Engineer: What surface does this nanobody cover?

Analyst: A mostly helical patch on a heavy-metal-associated domain-containing protein from Lacibacter, where aromatic and aliphatic side chains lie among polar and charged ones. The structures and binding effects here are all computed, with no experimental measurement behind them.

Engineer: The target sequence is MIELFKTNVDDVSAKEYLIRLLEQFFPDCRITIDMHDCDKVLRLEGLNVQPETVKQLVREKGFHCNELH

The starting nanobody is QVQLQESGGGLVQAGDSLRLSCAASGRTFSTLSMGWFRQAPGKEREFVAGILRNGNLTHYADFVKGRFTISRDNVKNTVYLQMNSLKPEDTAVYYCAAMSLLGLFDLEEDYDYWGQGTQVTVSS

Here is the predicted structure of the unmutated complex.
């Protein structure tokens, strides 16, 4: 499955730290953030991605995070 | 301020189980993510296990291989490490640690508070 989220991640260091954080909890997922996109889209591809958990983790690091449909 | 105190260490034989506790005093235990680290004589301190503040997510070092389980009780302000199938190589001082801002569980510098440690010795 693929889950997409709109974020406001605003620099490469934040992107890389956030991906490492998410990988701790979703180790079998492929995780990317597109910094060139105006929505700074966070993409998780894998099994058992829980959108509420992803939103919790991203928001705890201080970024906006909302599901895209 | 948060103060952490580990307990439950001791001398056991290989194959035994042991449960470590870490009591937190101070404010807002329910807002802290928690971790366990260990340091064997002559070695660097290493990550063992971590648990998110609400307890819904955990992370383990690869060497754990299902033998240890981290848990927490936010009513008693305590985090636990259940250690099963202990081996002599698990002999170490075990440290409880806490982070105020969520970070990487296996990175020591992301933890703000540390306990004094409890000795676990596993004889063959």
């Amino acid at each position: 499955m693929i889950e997409l989220f709109k974020t406001n991640v605003d620099d490469v260091s934040a992107k890389e730290y956030l991906i490492r954080l998410l990988e701790q909890f979703f180790p079998d997922c492929r995780i990317t953030i597109d910094m060139h996109d105006c929505d700074k889209v966070l993409r998780l591809e894998g099994l058992n991605v829980q959108p509420e958990t992803v939103k919790q983790l991203v928001r705890e690091k201080g970024f906006h995070c909302n599901e895209l449909h | 301020q948060v103060q952490l105190q580990e307990s439950g260490g001791g001398l056991v034989q290989a194959g035994d189980s042991l449960r470590l506790s870490c009591a937190a005093s101070g404010r807002t235990f329910s807002t802290l993510s928690m971790g366990w680290f260990r340091q064997a004589p002559g070695k660097e301190r290493e990550f063992v296990a971590g648990i998110l503040r609400n307890g819904n997510l955990t992370h383990y070092a690869d060497f754990v291989k299902g033998r240890f389980t981290i848990s927490r009780d936010n009513v008693k302000n305590t985090v636990y490490l259940q250690m099963n199938s202990l081996k002599p190589e698990d002999t170490a001082v075990y440290y409880c640690a806490a982070m105020s801002l969520l970070g990487l569980f296996d990175l020591e510098e992301d933890y703000d508070y540390w306990g004094q440690g409890t000795q676990v010795t596993v004889s063959s």

Numbering runs sequentially along each chain, without an antibody scheme. Each mutant is compared with the reference, the best design so far. What does R53K in the binder's CDR2 do?

Analyst: It is predicted to be tolerated, with no real change. Lysine keeps arginine's salt bridge to target E60, so either positive side chain seems to serve. The starting design remains the reference.

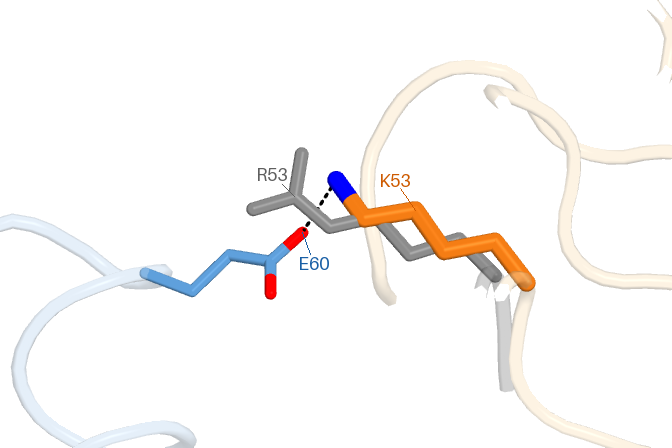
R53K beside target E60, with the old side chain gray, the new one orange and the target's residues blue. The close-ups each come from a single predicted structure, whose polar contacts are dashed; the text goes by what most predictions agree on, which may be fewer bonds.

Engineer: What about L104F with D110N, both in CDR3?

Analyst: The mutant is predicted to bind about as tightly, and neither swap is kept. Binder L104 lies against target Y17, R20, L21 and Q24. Phenylalanine keeps the packing except at Q24, but loses the backbone hydrogen bond to Y17. N110 also gives up aspartate's bond to Y17. Binder F105 now rests against Q24, which may partly compensate.

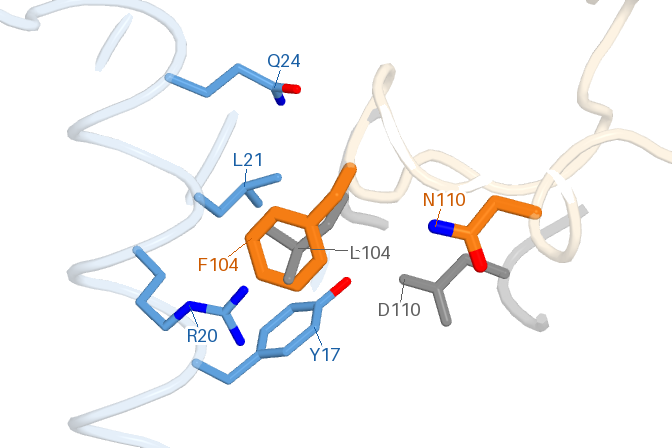
L104F and D110N with target Y17, R20, L21 and Q24.

Engineer: And F105I, in the same loop?

Analyst: That is predicted to bind more tightly, and it becomes the reference. Isoleucine keeps the backbone hydrogen bond to target Q24 and packs against that residue instead of F25. Binder L52 and L102 now reach F25, though some packing elsewhere is lost. Removing the bulky ring may let these neighbors settle closer.

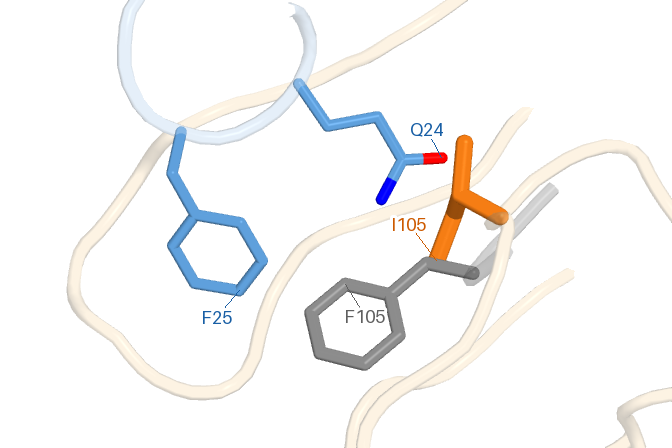
F105I with target Q24 and F25.

Engineer: How does CDR3 take G103E together with D110N?

Analyst: The pair is predicted to be advantageous, and both swaps are carried forward. Binder G103 offers only a backbone hydrogen bond to target Q24, whereas glutamate makes a salt bridge with K61 and a hydrogen bond to Y17. N110 lets go of Y17, and the pose shifts. An acid suits a site between a lysine and a tyrosine hydroxyl, but neither swap is tested alone, so the credit belongs to the pair.

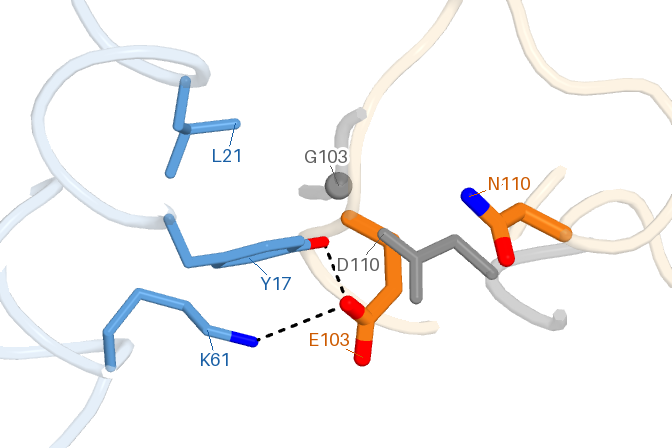
G103E and D110N with target Y17, L21 and K61.

Engineer: What does R53K do on this reference?

Analyst: Predicted binding is essentially unchanged. Lysine again takes over the salt bridge to target E60, and the reference keeps its arginine.

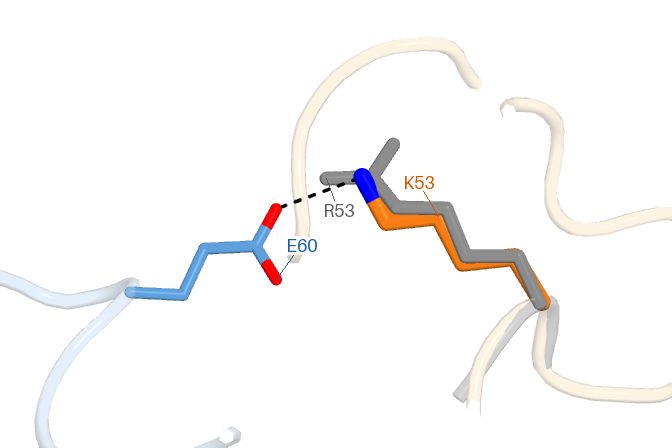
R53K next to target E60.

Engineer: Suppose CDR2 gets R53W and N54S.

Analyst: The mutant is predicted to bind far more weakly and is dropped. It has no reliable pose, so its contacts are unknown. Tryptophan cannot replace the salt bridge to target E60, while serine shortens an asparagine that hydrogen-bonds to E60 and touches target Q56 and L57. Losing the charge is a plausible cause, but the swaps cannot be separated.

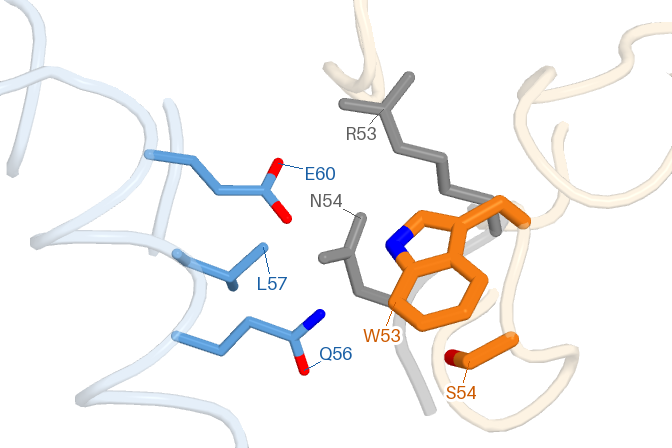
R53W and N54S laid onto the earlier design's pose, with target Q56, L57 and E60.

Engineer: How about N54Q in CDR2 with L104N in CDR3?

Analyst: This combination is predicted to be severely damaging, so the reference stands. No dependable pose emerges. Glutamine lengthens the side chain beside target E60, and asparagine puts a polar amide where leucine covers target Y17, R20, L21 and Q24. That stretch probably prefers a hydrophobic partner, consistent with the earlier phenylalanine, although N54Q may contribute too.

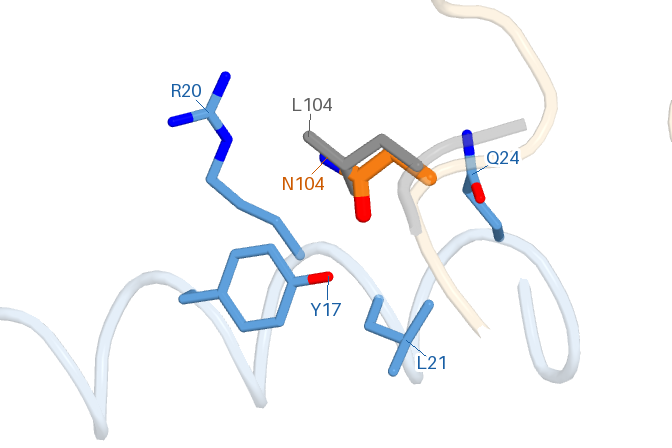
L104N with target Y17, R20, L21 and Q24.

Engineer: What happens with L102M in CDR3?

Analyst: It is predicted to bind much more weakly and is set aside. The binder's leucine nestles among target L21, L57, E60 and K61, with a backbone hydrogen bond to K61. Methionine loses L21 and K61, picks up Q56, and bonds its backbone to E60 instead. The longer, unbranched chain seems to sit differently in this hollow, so hydrophobicity alone is not enough.

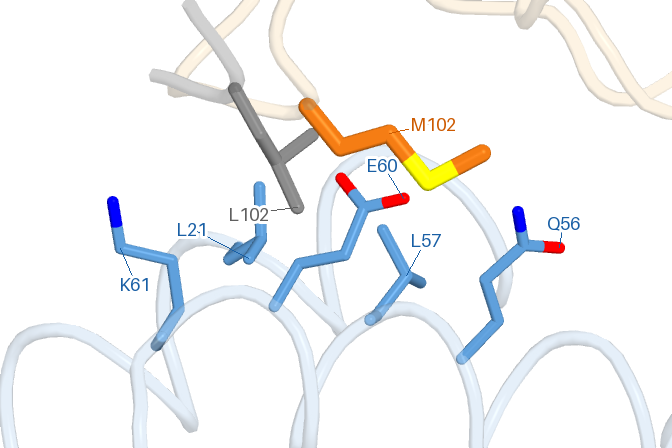
L102M with target L21, Q56, L57, E60 and K61.

Engineer: And R53K combined with L102V?

Analyst: Together they are predicted to bind more tightly, giving a new reference. K53 holds the salt bridge to target E60, and valine retains all of leucine's partners, including the backbone bond to K61. Since R53K alone makes no difference on the same reference, valine is the likelier source of the gain. The unchanged contacts do not explain it, though a compact, branched side chain may fit with less strain.

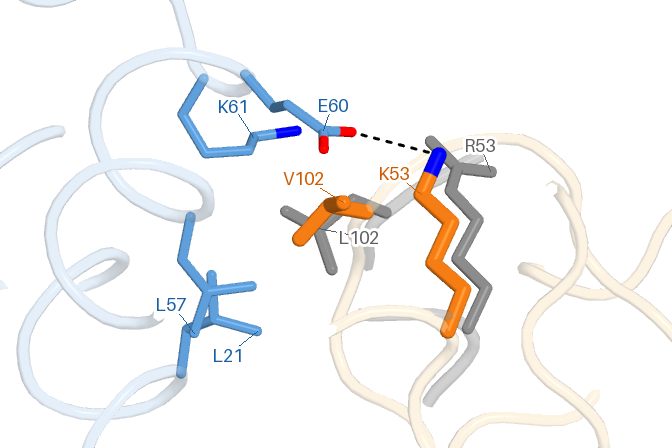
L102V and R53K with target L21, L57, E60 and K61.

Engineer: What comes of S100I, also in CDR3?

Analyst: The swap is predicted to be damaging and is not kept. Neither serine nor isoleucine makes a lasting contact with the target, but binder V102 loses its packing against target E60. The added bulk may disturb the loop's shape and so act indirectly.

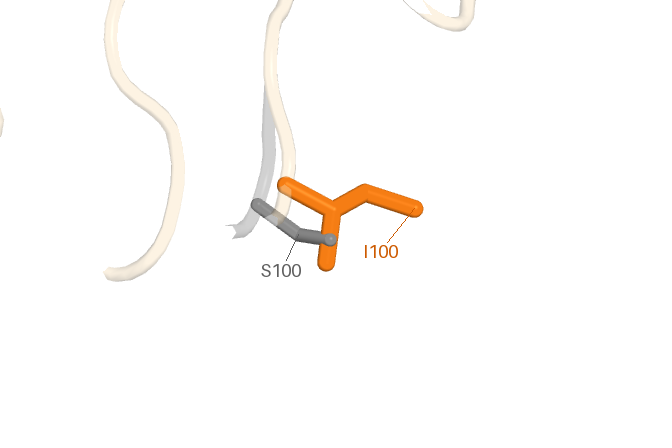
S100I, with no target residue close enough to be drawn.

Engineer: What if the binder takes V102H?

Analyst: That mutant is predicted to bind far more weakly, and valine stays. The modelled pose is too uncertain to give contacts. Histidine's larger, polar ring is probably a poor match for a hollow lined partly by target L21 and L57.

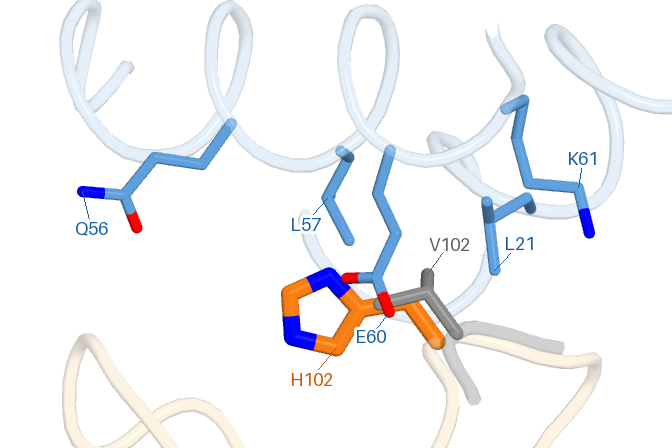
V102H with target L21, Q56, L57, E60 and K61.

Engineer: Take L57V in the binder's CDR2 with E103L in CDR3.

Analyst: Those swaps are predicted to be highly damaging, and both are discarded. The binder no longer finds a credible pose. Its L57 lies against target F25, F26 and Q50, which a shorter valine may struggle to reach. Leucine at 103 can supply neither the salt bridge to target K61 nor the side-chain hydrogen bond to Y17. Either loss could be responsible.

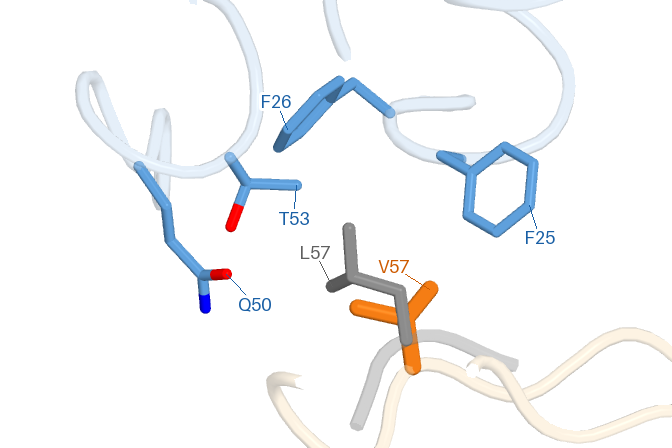
Binder L57V with target F25, F26, Q50 and T53.

Engineer: How does N54G fare in CDR2?

Analyst: It is predicted to be advantageous and joins the reference. The asparagine hydrogen-bonds to target Q56 and E60 and touches target L57, while glycine has no persistent contact, so the contacts do not account for the gain. Glycine may permit a more comfortable turn in the loop. This also suggests that losing asparagine's bonds is not what hurts the earlier serine and glutamine mutants.

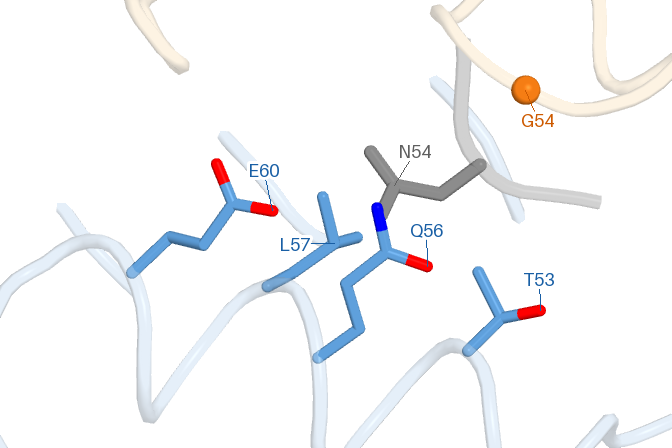
N54G with target T53, Q56, L57 and E60.

Engineer: What about binder L57F along with N110D?

Analyst: Much weaker binding is predicted, and the reference is unchanged. There is no trustworthy pose. Phenylalanine may crowd the spot where leucine meets target F25, F26, Q50 and T53. N110 only grazes target Y17, but restoring its charge could repel binder E103, which bonds to that same tyrosine. The blame cannot be assigned to one swap.

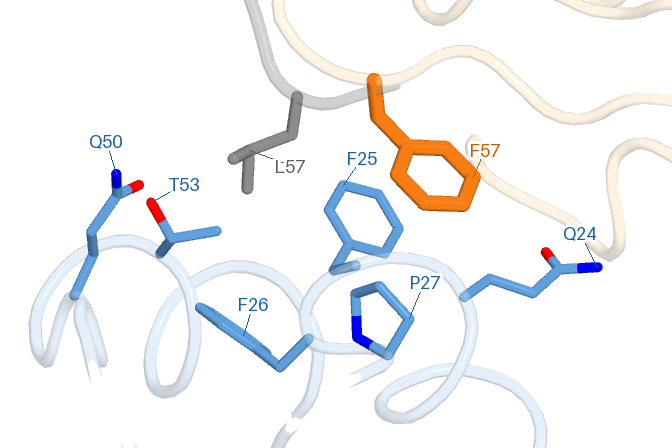
Binder L57F with target Q24, F25, F26, P27, Q50 and T53.

Engineer: And the adjacent CDR3 swaps V102L and E103V?

Analyst: The pair is predicted to bind far more weakly, so neither is adopted. The pose is again unresolved. Leucine occupies 102 in earlier references, which casts more suspicion on removing the glutamate that engages target Y17 and K61. That is only an inference, because the two changes come together.

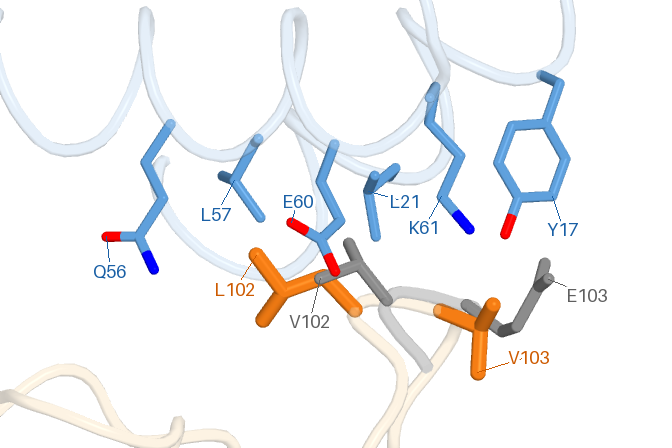
V102L and E103V with target Y17, L21, Q56, L57, E60 and K61.

Engineer: Further along CDR3, what does D106V do?

Analyst: It is predicted to be very damaging, and aspartate stays. Binder D106 hydrogen-bonds to target Q24, while valine can do so only through its backbone. A polar side chain probably suits that glutamine better, though the modest contact change does not fully explain so large a drop.

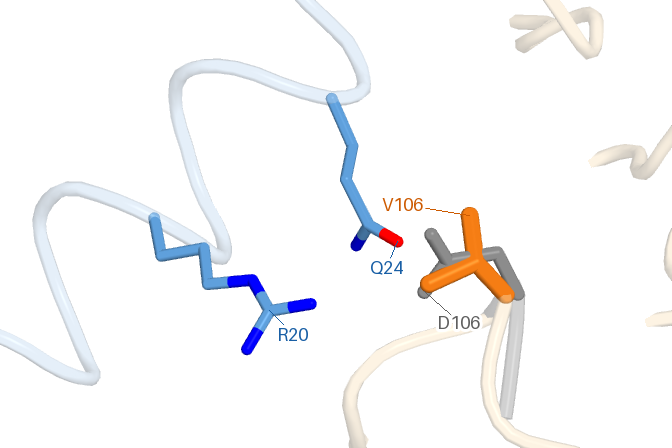
D106V with target R20 and Q24.

Engineer: What about V102W with I105S?

Analyst: This mutant is predicted to bind much more weakly and is left behind, with no convincing pose. Tryptophan is probably too big for valine's place among target L21, L57, E60 and K61. Serine, meanwhile, removes the hydrophobic bulk that binder I105 now sets against target F25. Both could contribute.

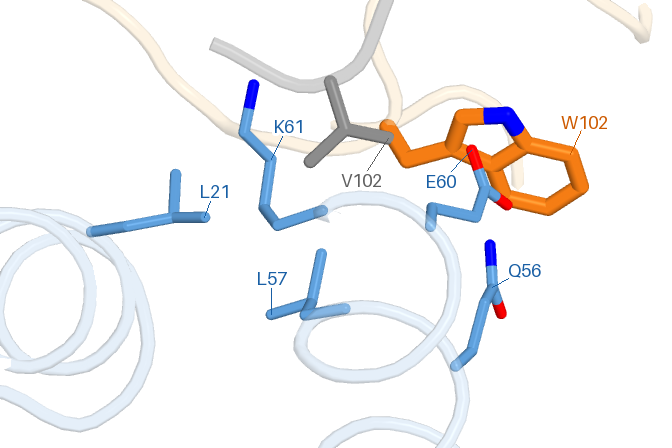
V102W laid onto the earlier design's pose, with target L21, Q56, L57, E60 and K61.

Engineer: Which design comes out best overall?

Analyst: The one carrying R53K, N54G, L102V, G103E, F105I and D110N. It is predicted to bind far more tightly than the start, and its interface is modelled with confidence.

Its sequence is QVQLQESGGGLVQAGDSLRLSCAASGRTFSTLSMGWFRQAPGKEREFVAGILKGGNLTHYADFVKGRFTISRDNVKNTVYLQMNSLKPEDTAVYYCAAMSLVELIDLEENYDYWGQGTQVTVSS

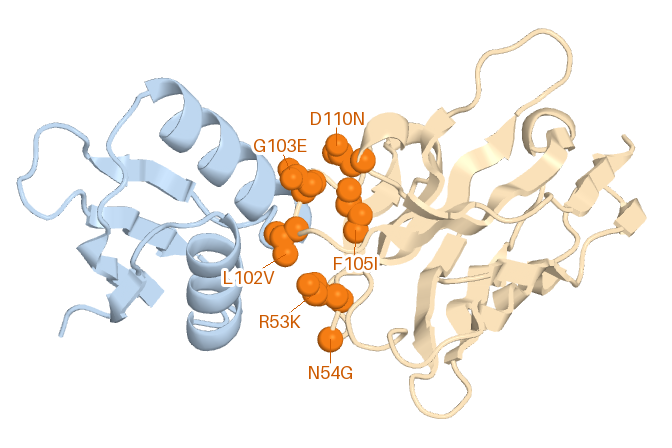
The whole final complex, with the target pale blue, the binder pale orange and the side chains that differ from the start as orange spheres.

Engineer: So what does this target want from a binder?

Analyst: The predictions favor a closely fitted hydrophobic center with polar partners around it. In CDR3, that means compact valine at 102 against target L21 and L57, leucine or perhaps phenylalanine at 104 along Y17 to Q24, and isoleucine at 105 against F25. The backbones of binder V102, L104 and I105 bond to target K61, Y17 and Q24, respectively. The favored designs also have glutamate at 103 for target K61 and Y17, aspartate at 106 for Q24, and neutral asparagine at 110.

In CDR2, they favor lysine or arginine at 53 for target E60 and glycine at 54. Binder L52 and L57 cover target F25, and binder H59 bonds to the backbone of target Q24, though 52 and 59 are never varied.

The predictions argue against long or ring-shaped side chains at binder 102, isoleucine at 100 and valine at 106. On the less certain evidence of paired swaps, they also discourage removing the charge at 53 or 103, resizing the leucine at 57, and placing small polar residues at 104 or 105.